The target is a porin from Vibrionaceae: MRIEFNIFKSNTQWGVTTHQMNSDILLRNVLTKGKVSDLNLQFSYDEHTSKGTIANSSNQIIGDFLVSF

The starting antibody Fv, with its heavy chain (HC) and light chain (LC) each numbered sequentially: VH: QVQLVQSGAEVKKPGASVKVSCKGSGYGSTIVFIHWVRQAPGQRLEWIGEILPALSSTYYNQKFKGRVTLTVDISASTAYMELSSLRSEDTAVYYCARSDSSDIHLNVFDVWGQGTLVTVSS VL: DVVMTQSPLSLPVTPGEPASISCRSSQSLRDGNFKEELNWYLQKPGQSPQLLIYGVSNRASGVPDRFSGSGSGTDFTLKISRVEAEDVGVYYCMQASHDPVTFGQGTKVEIK

In silico complex, binder last:
């Protein structure tokens, strides 16, 4: 599967091809590539749209992601 | 001045498990990843997985899924890799390596342990 | 998995001469507006790997300027402008643009 990330403030976009999706993969990508230093990120995923959101520890939406198979 | 110091060489029989340690510093920092990489004789380097010590968040190479467990003891500043159900092809030098998120664009292994030889033989 | 292919696998060199190592990926390492995560490591005899180049072309701290990296997409090159005796060892490219992280086969550089 492929996960495409978009971080709004830094205008950073990338994708990753992975065997699975879980919070560890999402966190790894945002911390290492998204220029985000907040360890307390929250991820939300809608299986029907295959879209997700990324929130910081202040509950602000800082980015999104899209899963494709 | 980060240094990674690994545990000593091990000799194991097929079917056993091995646990390699990697002592460092600063594992409670915001973003420090410890990676594990192995090198079998005559083979390319092979990434096993990673751990984010601050959250005990792990990610494994699918090749090792089900046989590898990465853990950390933050108070001891030590990361561990345990590999079970050992086979002769698991004979390799096992390295830990550190990546620091101060490199905002990179998965960079900038500090490496000295390596731990694990020999699996009957 | 992304396959990284190095060429040549063995590179005998004369000290003072240039050397060039190629690394090719089975799929593009460029993704979105994010620059390729392609790194080079040197493993000197009896030592752990050490970082030389990160992000295609950035020299790691303490790495001499005779080492340079270039490339994009699927094709990457490490150059040594003047090989010295201390440069012997095995050179590896590594990609971190795609999961899992994967390495090339290595290129053994030795003095002939």
């Amino acid at each position: 599967m492929r996960i495409e990330f978009n971080i709004f403030k830094s205008n950073t976009q990338w994708g990753v091809t992975t065997h699975q999706m879980n919070s560890d993969i999402l966190l790894r990508n945002v911390l290492t590539k998204g220029k985000v230093s907040d360890l307390n990120l929250q991820f939300s995923y809608d299986e029907h749209t295959s879209k997700g959101t990324i929130a910081n520890s202040s509950n602000q939406i800082i980015g999104d992601f899209l899963v494709s198979f | 001045q980060v240094q990674l110091v690994q545990s000593g060489a091990e000799v194991k029989k097929p079917g056993a498990s091995v646990k390699v340690s990697c002592k460092g510093s600063g594992y409670g920092s915001t973003i420090v990843f410890i990676h594990w990489v192995r090198q079998a004789p005559g083979q390319r380097l092979e990434w096993i997985g990673e751990i984010l010590p601050a959250l005990s968040s792990t990610y494994y190479n699918q090749k090792f899924k089900g046989r590898v467990t990465l853990t950390v003891d933050i108070s001891a500043s030590t990361a561990y890799m345990e590999l079970s159900s050992l086979r002769s092809e698991d004979t390799a030098v096992y390295y830990c390596a550190r990546s620091d998120s101060s490199d905002i664009h990179l998965n960079v292994f900038d500090v490496w342990g000295q390596g731990t030889l694990v020999t699996v033989s009957s | 998995d992304v396959v990284m292919t190095q060429s040549p696998l063995s590179l005998p060199v004369t000290p003072g001469e240039p050397a060039s190592i190629s690394c090719r990926s089975s799929q593009s390492l460029r993704d979105g507006n994010f620059k390729e995560e392609l790194n080079w490591y040197l493993q000197k005899p009896g030592q752990s790997p050490q970082l030389l180049i990160y992000g295609v072309s950035n020299r790691a701290s303490g790495v001499p300027d005779r080492f340079s990296g270039s490339g994009s997409g699927t094709d990457f090159t490490l150059k040594i402008s003047r090989v010295e005796a201390e440069d012997v060892g095995v050179y590896y490219c590594m990609q971190a643009s795609h999961d899992p992280v994967t390495f090339g086969q290595g290129t053994k550089v030795e003095i002939k």

Every structure and outcome here is a computed prediction, with no laboratory measurement behind it.

## Step 1: HC I31F and S57N

Are HC I31F in CDR-H1 and HC S57N in CDR-H2 harmful or helpful together? Very harmful, the prediction says, so the starting design remains the incumbent, our best so far. Originally, HC I31 rests against target S37 and HC S57 hydrogen-bonds to target D24. The variant cannot be placed reliably on the target, so its contacts offer no explanation.

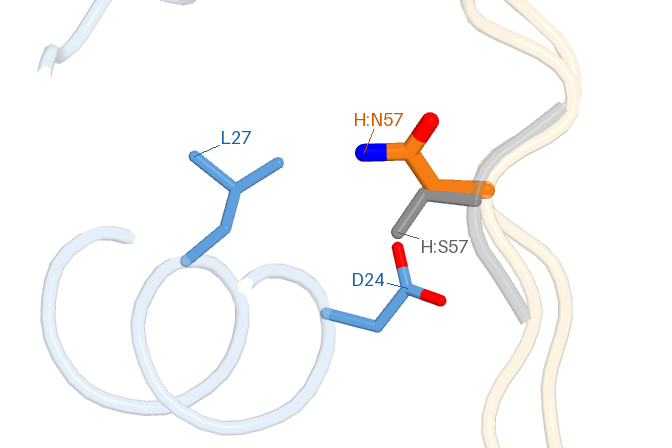
HC S57N is overlaid on the earlier pose near target D24 and L27, with the old side chain gray, the new one orange and target residues blue. Only one of the repeated predictions is pictured each time, with dashes for its possible hydrogen bonds; the text counts only contacts that most of the models share.

## Step 2: HC L52G and LC E37D

Following HC L52G in CDR-H2 and LC E37D in CDR-L1, how does binding compare with the incumbent's? It is predicted to be far worse, and both are dropped. HC L52 grazes target L27, L31 and L39, while LC E37 forms a salt bridge with target K33. No trustworthy pose emerges. Glycine may leave a hollow, or the shorter aspartate may fall short of the lysine.

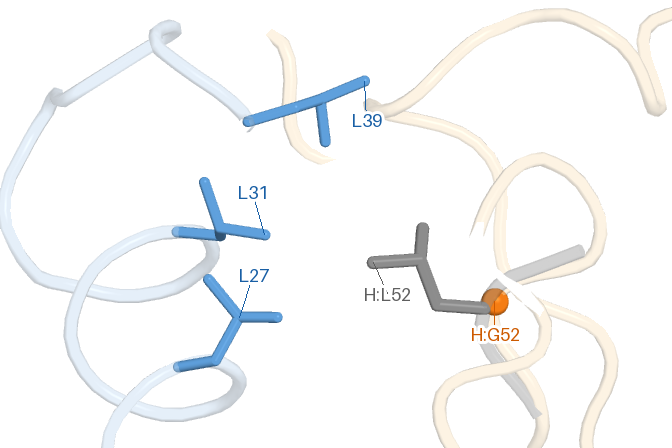
HC L52G is overlaid on the earlier pose beside target L27, L31 and L39.

## Step 3: LC F34I

Gain, loss or no change from LC F34I in CDR-L1? A large predicted gain, giving a new incumbent. Phenylalanine lies against target T12, W14 and K33, with a backbone hydrogen bond to Q13. Isoleucine keeps only W14 and K33. Elsewhere, LC Q27 and H98 gain hydrogen bonds to target T17, while losses include the salt bridge from LC D99 to target R28. Perhaps the smaller side chain lets the interface settle differently.

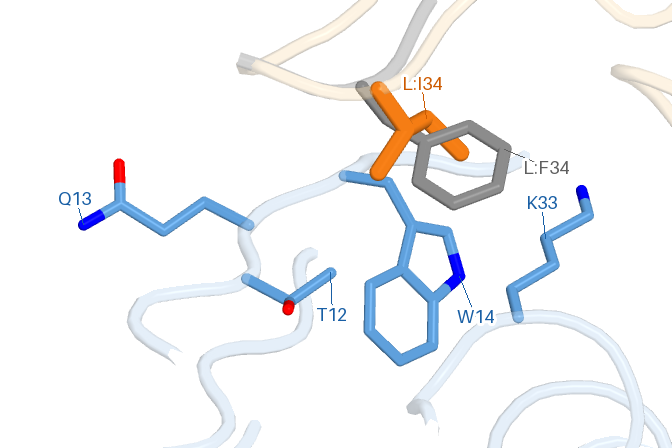
LC F34I is shown with target T12, Q13, W14 and K33.

## Step 4: LC D31N

Does the LC D31N variant still hold the target as well? Yes, and it is predicted to hold better, so it becomes the incumbent. This CDR-L1 residue gives up a salt bridge with target R2, keeps its hydrogen bond to the target G15 backbone, and shifts its packing from G15 to W14. A neutral amide may suit this strand better. HC I31 and S57 also regain contacts lost in the previous step.

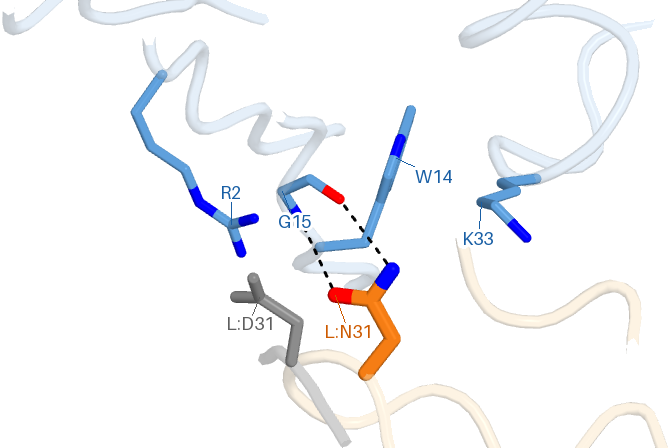
LC D31N is shown with target R2, W14, G15 and K33.

## Step 5: LC I34V

Is LC I34V harmful or helpful? Neither, by prediction, and isoleucine stays. In the incumbent it touches target T12, W14 and K33. Valine, one carbon smaller, reaches only W14, and LC S97 loses its backbone hydrogen bond to target K33. Contact with the tryptophan may be what matters most here.

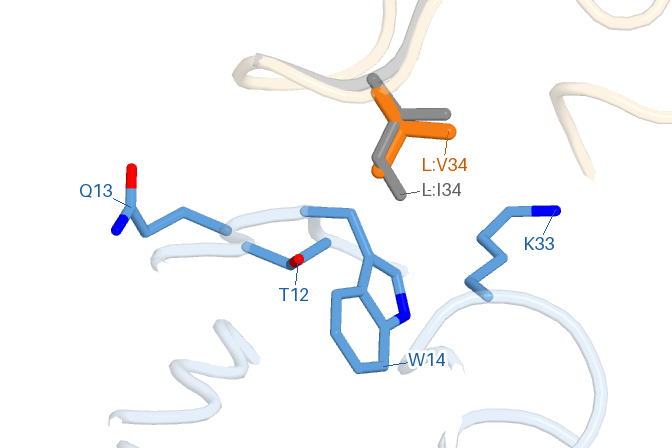
LC I34V is shown with target T12, Q13, W14 and K33.

## Step 6: HC L55K and LC V101I

After HC L55K in CDR-H2 and LC V101I in CDR-L3, how does the binder compare? Its modelled binding is better, and both mutations join the incumbent. Lysine leans on target L39 as leucine did, presumably through its hydrocarbon stem. LC position 101 makes no lasting target contact either way. New packing joins HC A54, S57 and N107 to target L39, D24 and T32, respectively, but we cannot credit either mutation alone.

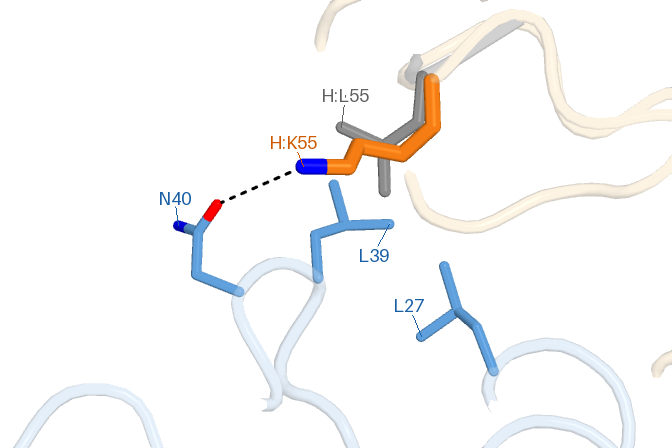
HC L55K is shown with target L27, L39 and N40.

## Step 7: HC I31M and F33I

Gain, loss or no change from HC I31M with HC F33I, both in CDR-H1? A large computed loss, so neither is kept. Methionine preserves the contacts with target L31, S37 and L39. The HC F33 ring, however, covers target R28, L31 and T32, whereas isoleucine only brushes T32. Losing that broad surface against the helix seems the likelier cause, though it is not tested separately.

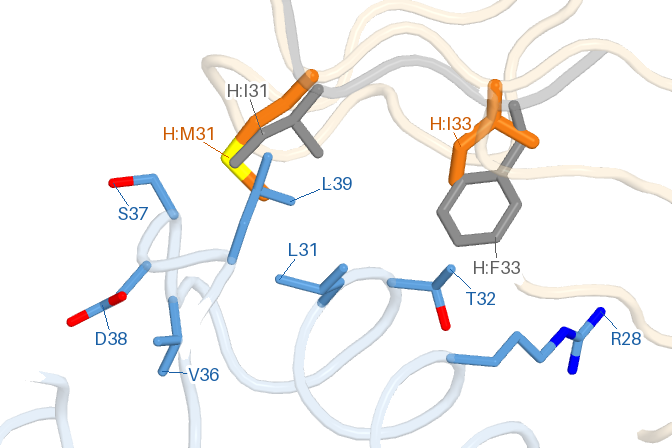
HC I31M and F33I are shown with target residues including R28, L31, T32, S37 and L39.

## Step 8: HC L52W

Does the HC L52W variant hold on as well as the incumbent? No, its predicted hold is far weaker, and leucine stays. Tryptophan adds target L31 to leucine's contacts with L27 and L39, yet HC I31 comes away from target L31, S37 and L39. The bulky ring probably displaces its neighbour from their shared patch.

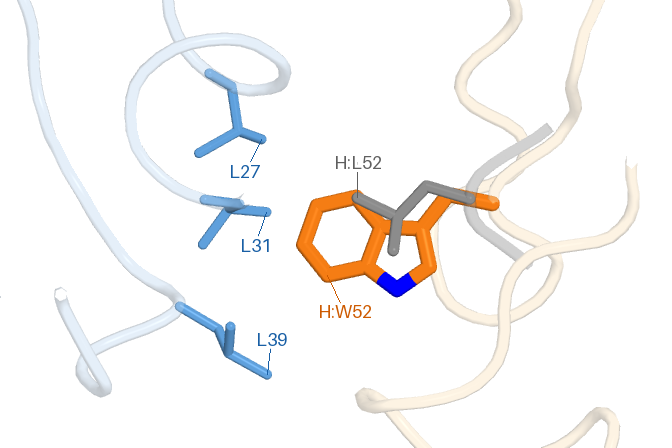
HC L52W is shown with target L27, L31 and L39.

## Step 9: LC S97M

Is LC S97M in CDR-L3 harmful or helpful? Apparently neither in the prediction, so the incumbent stands. Serine's backbone hydrogen-bonds to target K33, which methionine merely skims, and LC I34 slips off target T12. Those contacts seem dispensable, at least in this variant.

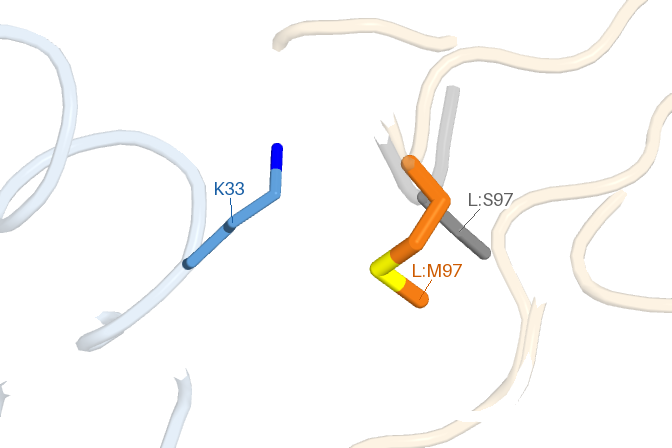
LC S97M is shown with target K33.

## Step 10: HC S57N and LC S97G

Following HC S57N and LC S97G, how does binding compare? It is predicted to be worse, and the pair is set aside. Asparagine retains serine's hydrogen bond and packing with target D24 and also reaches L27. Glycine loses the backbone bond to target K33, but so did methionine without penalty. Glycine might loosen the loop, or asparagine might fit poorly; this pair cannot tell us which.

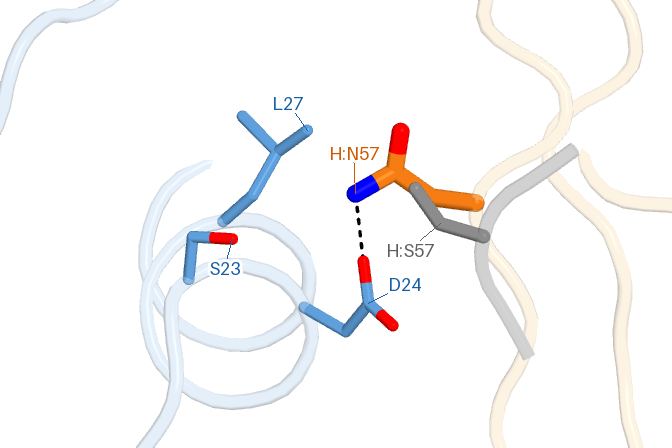
HC S57N is shown with target S23, D24 and L27.

## Step 11: LC S97H

Gain, loss or no change from LC S97H? A predicted loss, so serine remains. As with methionine, the backbone bond to target K33 goes, along with LC I34's contact with target T12. This time HC S57 also stops packing against target D24. A rigid ring may be harder to accommodate than flexible methionine, though the contacts do not settle it.

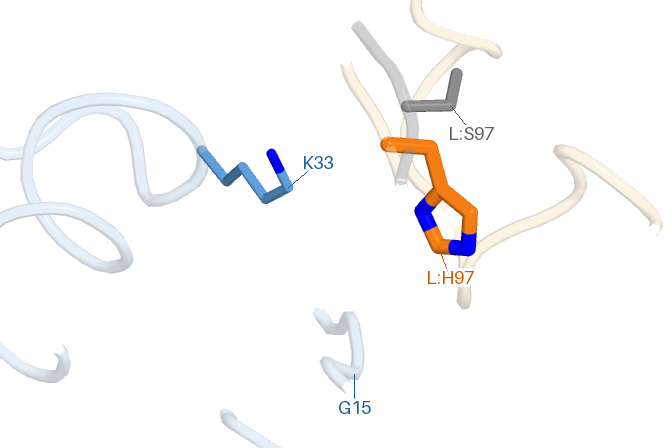
LC S97H is shown with target G15 and K33.

## Step 12: HC T30G

With HC T30G in CDR-H1, does the binder still hold on as well? Yes, about as well in the prediction, and the incumbent is unchanged. Neither threonine nor glycine touches the target consistently here, so there seems little to lose by removing the side chain.

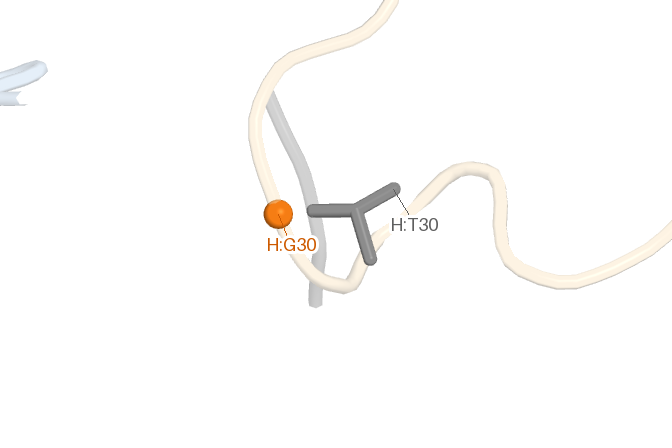
HC T30G is shown with no target residue near enough to draw.

## Step 13: HC Y59D and I104D

Are HC Y59D in CDR-H2 and HC I104D in CDR-H3 harmful or helpful? Harmful, as modelled, and neither is carried forward. Tyrosine lies against target I25 and R28; aspartate gains a salt bridge with R28 but abandons I25. HC position 104 only grazes target K35 either way, and HC N107 loses its packing on target T32. The new charge pair may not repay the lost packing, although either mutation could be responsible.

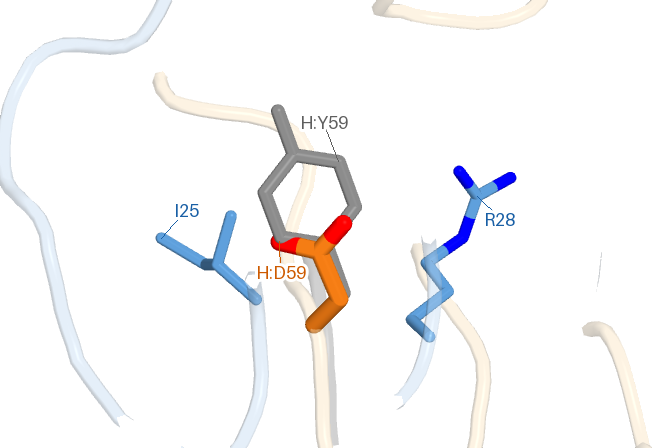
HC Y59D is shown with target I25 and R28.

## Step 14: HC H105S

Following HC H105S in CDR-H3, how does the binder compare? It is expected to bind comparably, so the incumbent stays. Histidine has no persistent target contact and serine scarcely reaches target T32, suggesting a peripheral position.

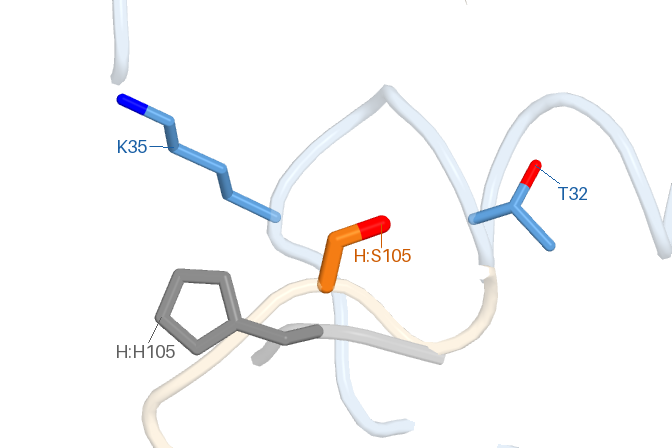
HC H105S is shown with target T32 and K35.

## Step 15: HC I31G and LC G32L

Gain, loss or no change from HC I31G with LC G32L? A large predicted loss, and both are discarded. Glycine removes HC I31's packing against target L31, S37 and L39, although HC T30 picks up S37 and L39. In CDR-L1, leucine turns a light touch on target Q13 and W14 into packing. Stripping the hydrophobic HC side chain is a plausible cause, but the leucine cannot be cleared.

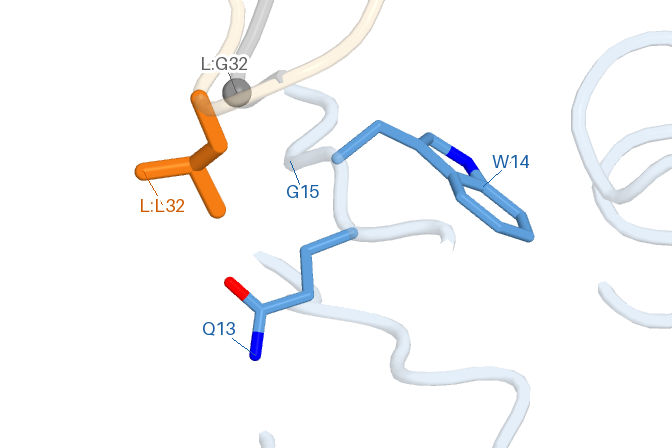
LC G32L is shown with target Q13, W14 and G15.

## Step 16: HC T58K

Does the HC T58K variant hold the target as well as before? Yes, its computed hold is about the same, and the mutation is not adopted. This CDR-H2 threonine hardly meets target D24, while lysine hydrogen-bonds to it through the backbone. No salt bridge appears, which may be why the added charge brings nothing.

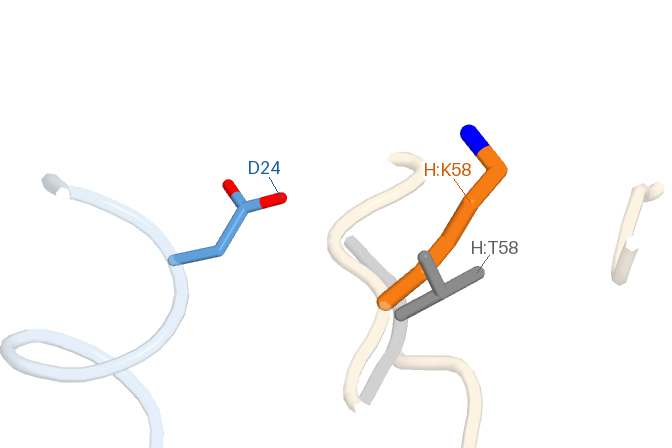
HC T58K is shown with target D24.

## What this target wants

The best design overall carries LC F34I, LC D31N, LC V101I and HC L55K, and is predicted to bind far better than the start: VH: QVQLVQSGAEVKKPGASVKVSCKGSGYGSTIVFIHWVRQAPGQRLEWIGEILPAKSSTYYNQKFKGRVTLTVDISASTAYMELSSLRSEDTAVYYCARSDSSDIHLNVFDVWGQGTLVTVSS VL: DVVMTQSPLSLPVTPGEPASISCRSSQSLRNGNIKEELNWYLQKPGQSPQLLIYGVSNRASGVPDRFSGSGSGTDFTLKISRVEAEDVGVYYCMQASHDPITFGQGTKVEIK

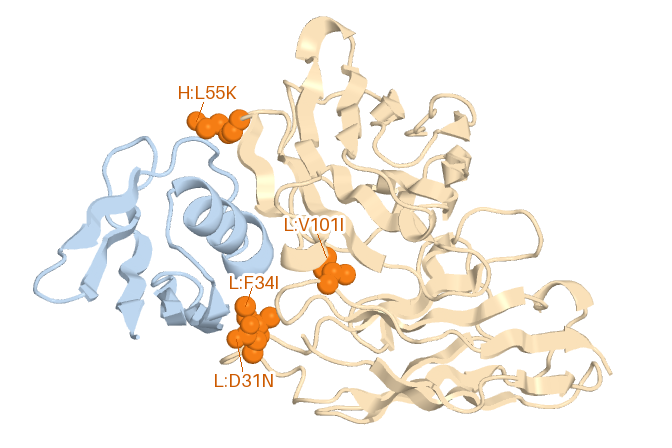
The final complex is shown with the target pale blue, the binder pale orange and side chains that differ from the start as orange spheres.

Around target L27, L31 and L39, the predictions favor fitted hydrophobic side chains: isoleucine at HC 31, an aromatic ring at HC 33 and leucine at HC 52. Target R28 takes salt bridges from HC E50 and LC D99 in the final model, with HC F33 and Y59 packed against it. A small polar residue, HC S57, serves target D24.

Along the target strand from N11 to G15, they favor neutral asparagine at LC 31 and a branched aliphatic residue at LC 34, both against target W14, while LC N33 hydrogen-bonds to the strand's backbone. Target K33 pairs with LC E37 and the backbones of LC A96 and S97.

The predictions argue against tryptophan at HC 52, phenylalanine at LC 34 and histidine at LC 97. Paired mutations also caution, less conclusively, against shrinking HC 31, 33, 52 or 59 or LC 37. The changes tried at HC 30, 58 and 105 matter little. Above all, the modelled interface favors side chains that fit without dislodging their neighbours.